Q: What are the target and the starting design, and how do they sit together?

A: The target is a type II toxin-antitoxin system RelE/ParE family toxin from Flavobacterium, and the design is a 91-residue minibinder that lays its first two helices against a largely helical face. Every structure and outcome here comes from computer prediction rather than measurement.

Q: The target's sequence is: MKRKHKFVITATATTDILEAFEYYEFAQSGLGIAFLQSLNLSYQSIDGSPEVYRKVFKNYRQAKLKRYPYVIVYYVKFNEIIVTRVFNTYQNPI

The starting binder's is: MFEEILEKALELYHKKKKELKKLKKDSPEYEKVEKQARIISLFNMKAVDLEREFPNSSKILEKVFRVLLELDKFKDEEDFLKAFEEIVKEN

Here is the predicted structure of the unmutated complex.
């Protein structure tokens, strides 16, 4: 329903997301919207339990998107969730 | 209402992408239309986020969409984001 945290999407993460949107819309009209919707569902899951996702470096955590080969990288600061990257795991293996 | 606005914005996005195919990549016209396509894609990203964040997001989204239709007034994505944030603050 209402988010517990304020989500802050960094400029770098925004660029990542818009590149993914363009890629999927080029493949099929409407698929970029589906990607954004899946991303938003992942934000909802992170908001509910931000500490359950695997740490990758210091206080940075990662969550995989369902159905898409992308990873959300974020950290928690007070009542904010800072999304720093949303990148393709095929081109950026982790 | 929400789905209709997203469909219209997506149609506009693809219209801009088709225009780009007819333009020379190093031309000022190409840069302008490419930037407009990026602004529309940013609108779609924000619209999906807005649905989850606010009650009455449909009214806010309608206002932002009307602003988006004046696409030639924006220099870049930052200009659009400022307009978006102002509308969100007012509602």
């Amino acid at each position: 329903m209402k988010r517990k945290h304020k989500f802050v999407i960094t400029a770098t993460a925004t660029t990542d997301i818009l590149e993914a949107f363009e890629y999927y819309e080029f493949a099929q009209s409407g698929l970029g919207i589906a990607f954004l919707q899946s991303l938003n569902l992942s934000y909802q899951s992170i908001d509910g339990s931000p500490e359950v996702y695997r740490k990758v470096f210091k206080n940075y955590r990662q969550a995989k998107l369902k159905r898409y080969p992308y990873v959300i990288v974020y950290y928690v600061k007070f009542n904010e969730i800072i999304v720093t990257r949303v990148f393709n795991t095929y081109q950026n293996p982790i | 209402m929400f789905e209709e606005i997203l469909e219209k914005a997506l149609e506009l996005y693809h219209k801009k992408k088709k225009e780009l195919k007819k333009l020379k990549k190093d031309s000022p016209e190409y840069e302008k239309v490419e930037k407009q396509a990026r602004i529309i894609s940013l609108f779609n990203m924000k619209a999906v986020d807005l649905e989850r964040e606010f009650p009455n997001s449909s009214k806010i989204l309608e206002k932002v969409f009307r602003v988006l239709l004046e696409l030639d007034k924006f220099k870049d994505e930052e200009d659009f984001l400022k307009a978006f944030e102002e509308i969100v603050k007012e509602n």

Which residues meet?

A: On binder helix 1, Leu10, Tyr13 and His14 gather around target Glu25, and Lys17 forms a salt bridge with target Glu22. On helix 2, Ser41 and Asn44 lie against target Phe21, Met45 reaches a hydrophobic patch around target Ile17, Leu18 and Leu36, and Asp49 hydrogen-bonds to target Asn40.

Q: Are the binder swaps Leu10Tyr, Tyr13Gln, Leu42Ser and Asp49Met tolerated together without loss of affinity?

A: No, predicted affinity falls sharply. Originally, Leu10 rests on target Glu25 and Ile33, Tyr13 on target Phe21 and Glu25, and Leu42 on target Leu18. Glutamine and serine may cover that surface poorly, but the candidate cannot be placed reliably, so its contacts are unknown.

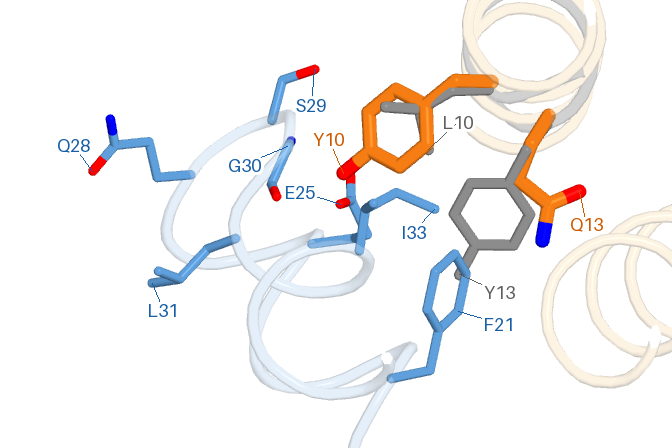
Leu10Tyr and Tyr13Gln are laid onto the earlier pose, with old side chains gray, new ones orange and target residues, including Phe21, Glu25 and Ile33, blue. In every panel, a dashed line is a polar contact in that particular model; the description keeps to bonds found in a majority of the models.

Q: With Leu10Gln, Tyr13Asp, Lys17Leu and Arg52Met, would binding suffer?

A: Yes, modelled binding suffers badly, and no dependable pose emerges. Leucine cannot keep Lys17's salt bridge, and aspartate would put negative charge beside target Glu25. Either might contribute.

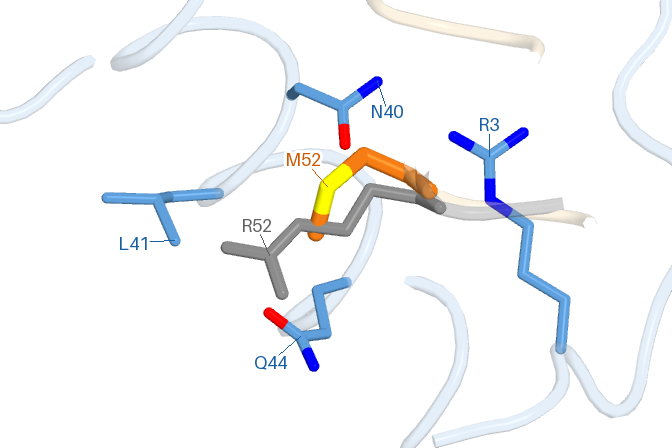
Arg52Met is overlaid on the earlier pose near target Asn40, Leu41 and Gln44.

Q: Is a candidate with Ser41Ala, Asn44Leu, Asp49Asn and Leu81Gln better, worse or the same?

A: Better, by prediction, and it becomes the best design so far. Ala41 and Leu44 still meet target Phe21, and Leu44 target Ile33, so nonpolar side chains now face nonpolar partners. That plausibly outweighs losing Asp49's hydrogen bond and some nearby packing, though no swap is isolated. Gln81 makes no lasting target contact.

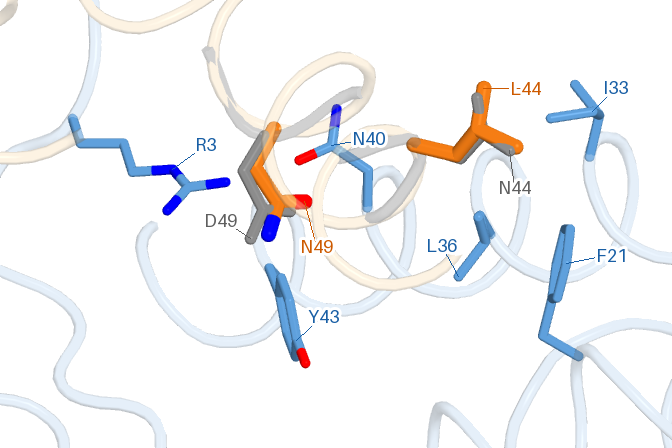
Asn44Leu and Asp49Asn appear with target Phe21, Ile33, Asn40 and Tyr43.

Q: Building on that, how do Arg38Glu and Asn49Glu affect recognition of the target?

A: Predicted recognition looks essentially the same, so neither is kept. Binder position 38 loses a faint touch on target Leu18, and Glu49, like the asparagine, only grazes the target. There seems little to lose here.

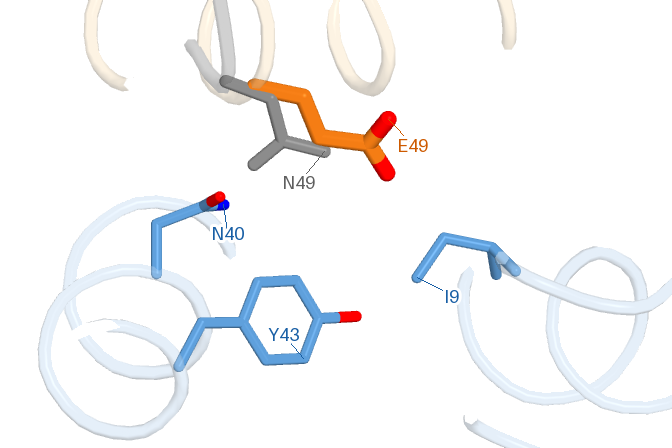
Asn49Glu is shown beside target Ile9, Asn40 and Tyr43.

Q: Does affinity withstand Leu10Ile, Lys17Arg, Leu42Met and Arg52Lys?

A: No, computed affinity drops steeply. Arg17 keeps the charge but loses the salt bridge to target Glu22. Ile10 holds target Ile33 but leaves Glu25, and binder Met45 comes off target Leu18. Even conservative swaps alter shape and reach, which may matter here.

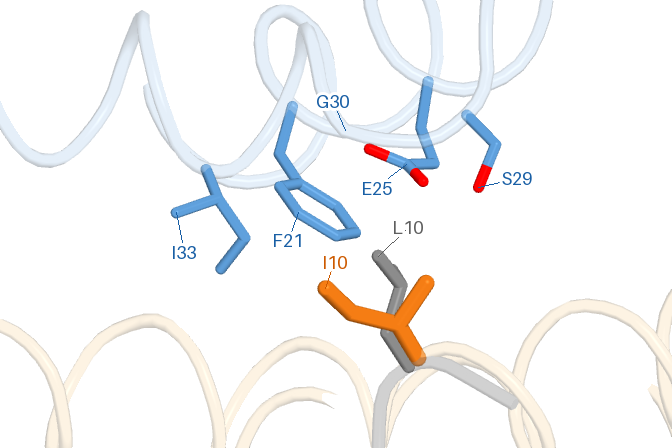
Leu10Ile is drawn with target Phe21, Glu25 and Ile33.

Q: Would Leu10Phe and Tyr13Phe hurt binding?

A: Yes, predicted binding is far weaker, with no trustworthy placement. The swaps add bulk and remove a hydroxyl where the binder meets target Glu25. Crowding or lost polarity could be responsible, but the two cannot be separated.

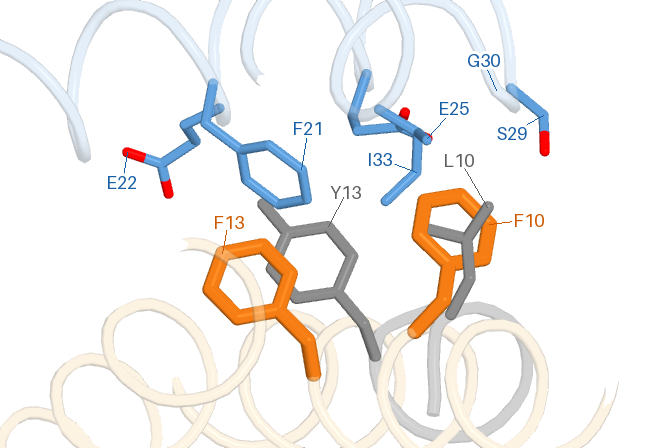
Leu10Phe and Tyr13Phe appear near target Phe21, Glu25 and Ile33.

Q: How does a candidate with Leu10Thr, Ala41Arg, Leu42Val and Arg52Thr compare with the best design so far?

A: It is predicted to be far worse, and it sits differently. Arg41 trades alanine's contact with target Phe21 for Leu18 and a salt bridge to Glu22, while Thr52 makes a backbone hydrogen bond with target Arg3. These attractive contacts do not explain the loss; the changed pose may fit less well overall.

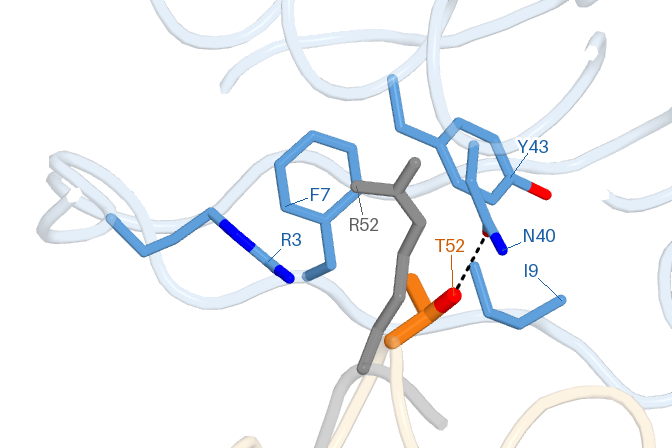
Arg52Thr is shown near target Arg3, Phe7, Ile9 and Tyr43, with the old binder laid onto the new pose.

Q: What do Leu10Ala, Ala41Leu, Leu44Lys and Met45Arg do to recognition?

A: Modelled recognition suffers greatly, and the pose is uncertain. Leu44 and Met45 cover hydrophobic target residues, including Phe21, Ile33 and Ile17. Burying charges there would probably cost their favorable contact with water for little return.

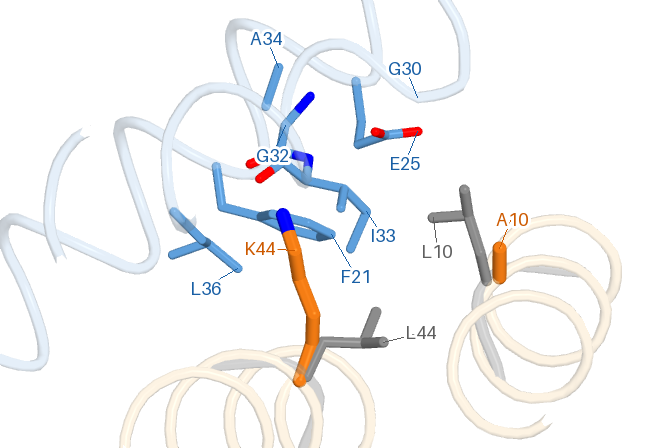
Leu10Ala and Leu44Lys are superposed on the earlier pose beside target Phe21, Glu25 and Ile33.

Q: Are Leu42Thr, Leu44Phe, Met45Asn and Pro55Gln tolerated?

A: No, much of the expected affinity is lost, and no clear arrangement emerges. Short, polar asparagine probably cannot replace methionine against target Ile17, Leu18 and Leu36, and Phe44 may crowd target Phe21.

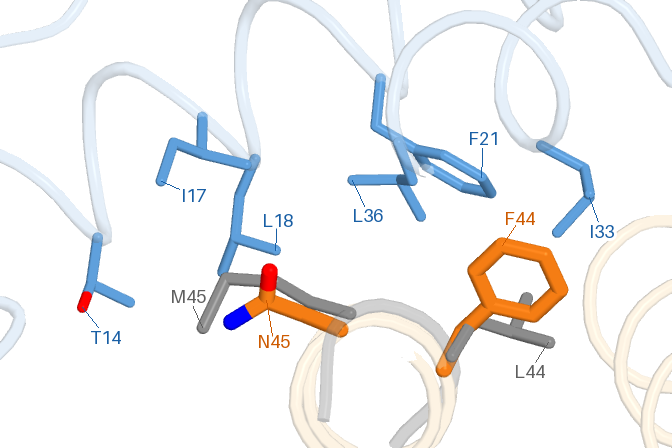
Met45Asn and Leu44Phe are laid onto the earlier pose near target Ile17, Leu18, Phe21 and Leu36.

Q: Would binding suffer with Arg52Glu, Glu53Asp, Phe54Met and Pro55Ala?

A: No, it is predicted to hold roughly steady, though the swaps are not carried forward. This binder loop gives up Arg52's contact with target Gln44 and Glu53's salt bridge to target Arg3. That suggests it contributes little, as is common for contacts exposed to water.

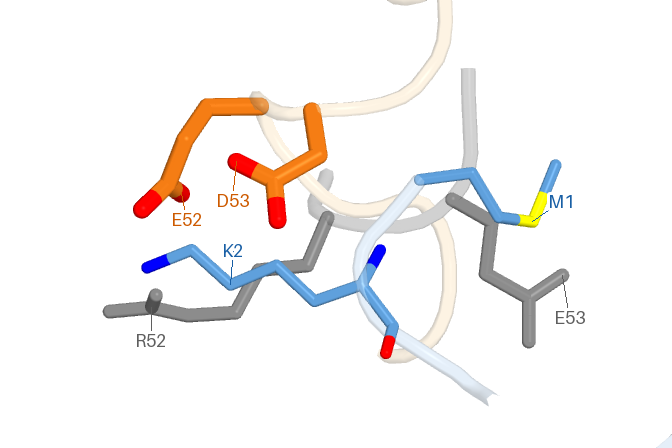
Arg52Glu and Glu53Asp appear with target Met1 and Lys2, the old binder overlaid on the new pose.

Q: Is the combination Leu10Tyr, Tyr13Pro, Glu53Pro and Pro55Ser better, worse or the same?

A: Far worse in the prediction, with no reliable pose to inspect. Pro13 removes the ring lying against target Phe21 and, lacking a backbone amide hydrogen, may also distort binder helix 1.

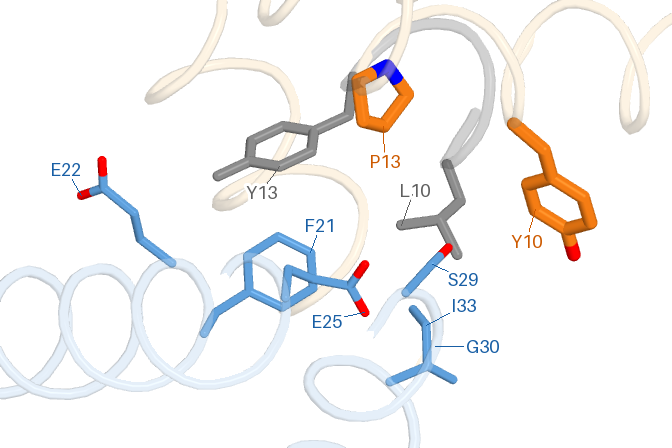
Leu10Tyr and Tyr13Pro are set on the earlier pose beside target Phe21, Glu25 and Ile33.

Q: How does recognition respond to Leu10Asn, His14Arg, Pro55Lys and Arg66Lys?

A: Computed recognition is about the same, so the best design so far stands. Asn10 hydrogen-bonds to target Glu25 and still touches Ile33. Arg14 loses histidine's hydrogen bond to target Ser29 but forms a salt bridge with Glu25. Polar partners for that acid may offset what is lost. Neither new lysine engages the target.

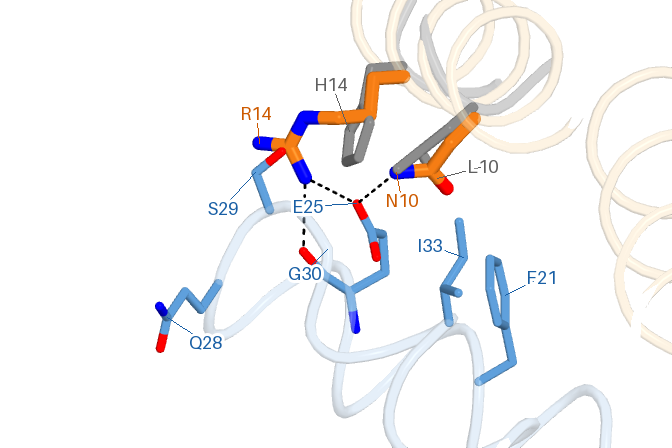
Leu10Asn and His14Arg are shown with target Glu25, Ser29 and Ile33.

Q: Can the binder take Tyr13Val, Lys17Ser, Val48Tyr and Arg52His without losing affinity?

A: No, predicted affinity falls a long way, and the placement is unresolved. Removing both Tyr13's ring and Lys17's charge plausibly loosens helix 1's hold, while tyrosine may be too large for Val48's spot against target Leu36 and Gln37.

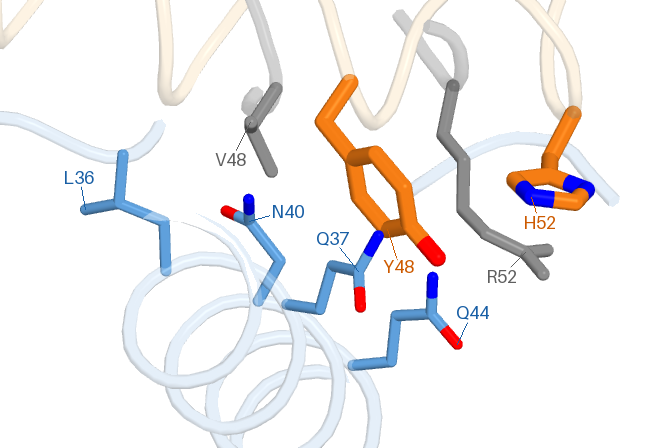
Val48Tyr and Arg52His are drawn near target Leu36, Gln37, Asn40 and Gln44.

Q: Would Val48Gln with Arg52His weaken binding?

A: No, modelled binding stays about level, and the pair is not kept. Gln48 retains target Leu36 but loses Gln37, while His52 adds hydrogen bonds to target Asn40 and the backbone of Met1. Gains and losses may cancel, or these edge contacts may count for little.

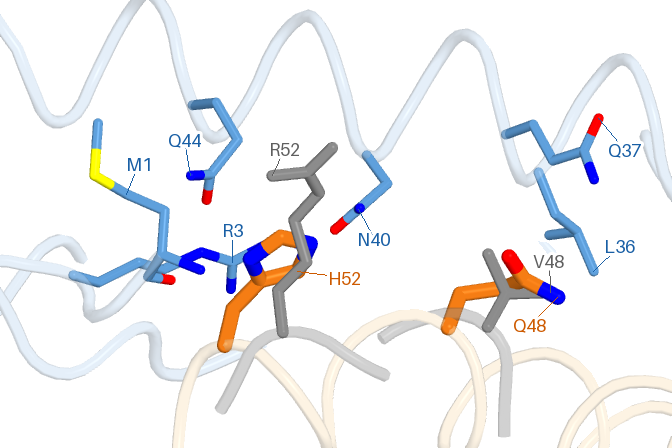
Arg52His and Val48Gln appear beside target Met1, Arg3, Leu36 and Asn40.

Q: Where do Val48Pro and Phe54Tyr stand against the best design so far?

A: Predicted binding is worse. Pro48 leaves target Leu36 and Gln37 and merely brushes Asn40, and it may strain binder helix 2. Position 54 loses only a glancing contact, making proline the likelier cause.

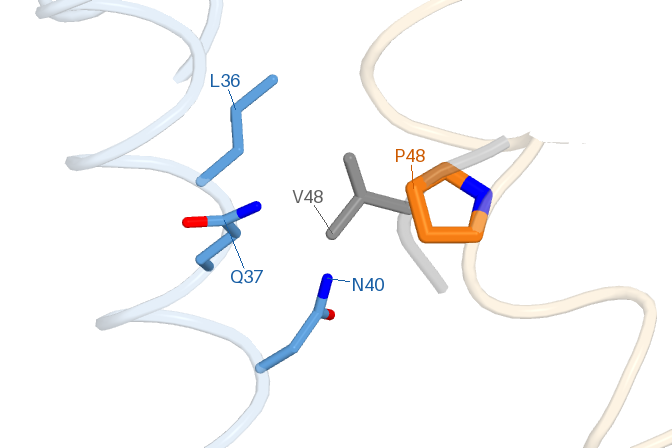
Val48Pro is shown with target Leu36, Gln37 and Asn40.

Q: What is the effect of Met45Tyr and Asn91Ser on recognition?

A: Predicted recognition improves, making this the best design so far. Tyr45 keeps methionine's contacts with target Ile17 and Leu36, gives up Thr14 and Leu18, and both rests against and hydrogen-bonds to target Tyr43. Binder Leu42 regains target Leu18. A ring with a polar tip seems to suit this patch, and since Ser91 makes no stable target contact, Tyr45 is the likelier contributor.

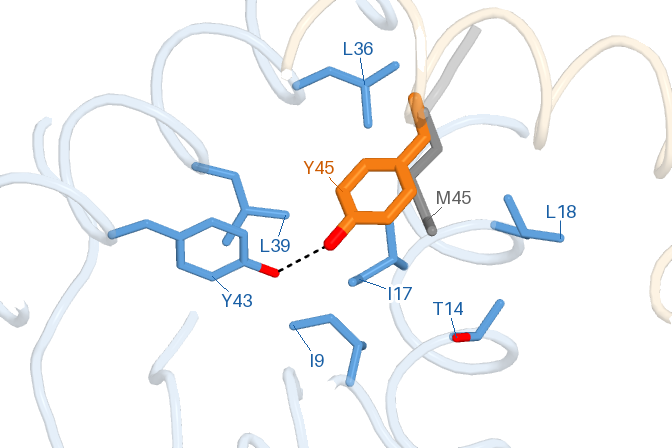
Met45Tyr is drawn among target Ile17, Leu18, Leu36 and Tyr43.

Q: From there, are Leu44Val and Tyr45Leu tolerated?

A: No, computed affinity is much lower. Leu45 touches target Ile17 and Leu18 but loses Leu36 and Tyr43, hydrogen bond included, and binder Leu42 slips off target Leu18. Val44 keeps leucine's partners, although both smaller side chains may fill the interface less snugly.

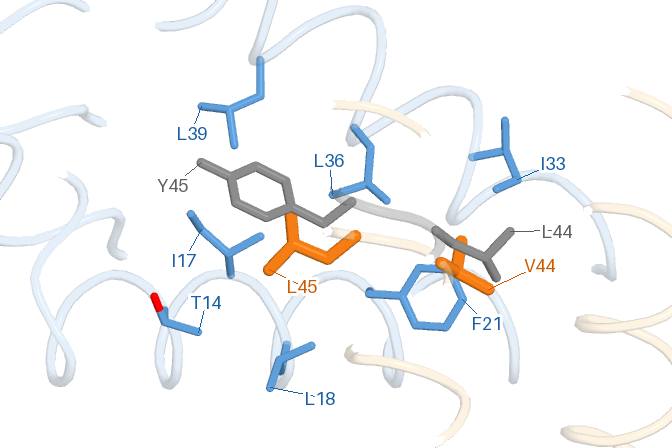
Tyr45Leu and Leu44Val appear with target Ile17, Leu18, Phe21 and Ile33.

Q: Would binding suffer from Leu10Val, Tyr13Phe, Leu44Glu and Glu51Lys?

A: Yes, it is expected to suffer heavily. Val10 shifts from target Glu25 to Ile33, Phe13 keeps tyrosine's partners, and Lys51 has no steady partner on the target. Glu44 still lies against target Phe21 and Ile33, so a charge on that nonpolar surface is a plausible cause.

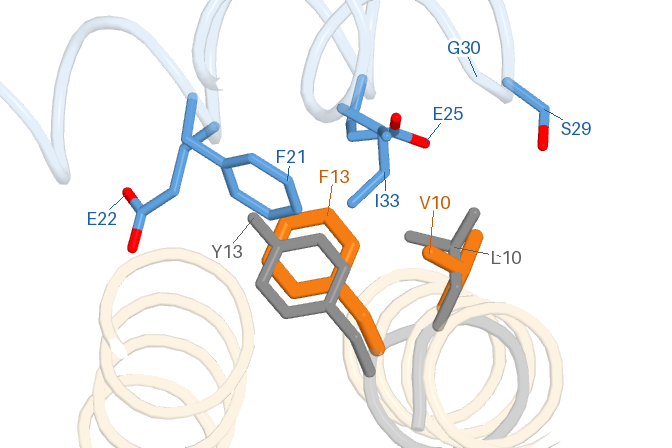
Tyr13Phe and Leu10Val are shown near target Phe21, Glu22, Glu25 and Ile33.

Q: Which design is best overall?

A: The one carrying Ser41Ala, Asn44Leu, Met45Tyr, Asp49Asn, Leu81Gln and Asn91Ser. It is predicted to bind better than the start, with a confidently modelled interface.

Its sequence is: MFEEILEKALELYHKKKKELKKLKKDSPEYEKVEKQARIIALFLYKAVNLEREFPNSSKILEKVFRVLLELDKFKDEEDFQKAFEEIVKES

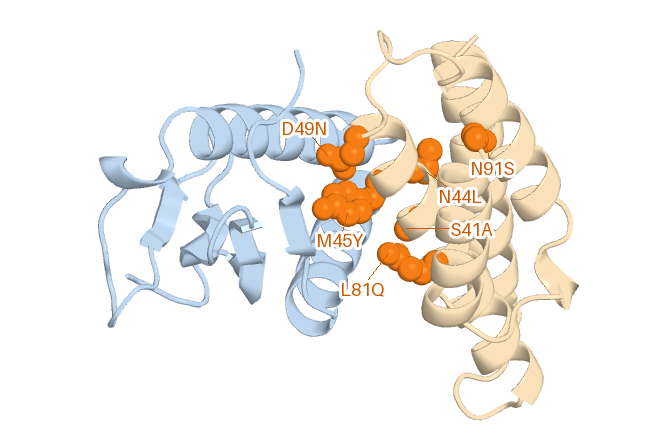
The final complex has the target pale blue and the binder pale orange, with side chains that differ from the start as orange spheres.

Q: What does this target want from a binder?

A: The predictions favor a largely nonpolar face on binder helix 2: small Ala41 and aliphatic Leu44 over target Phe21, Leu42 on target Leu18, Val48 on target Leu36, and an aromatic Tyr45 that hydrogen-bonds to target Tyr43. On helix 1, they favor Tyr13 against target Phe21, with a hydrogen-bond donor at position 14 and Lys17 facing the target's acidic Glu25 and Glu22. Binder position 10 takes leucine, or asparagine alongside Arg14, while the loop from 52 to 55 appears forgiving.

They disfavor charge at binder positions 44 and 45, shrinking that pair, proline within the contacting helices, aromatic bulk at 10, and replacing Tyr13 or Lys17. Because these swaps all come in combinations, each single-position preference remains an inference.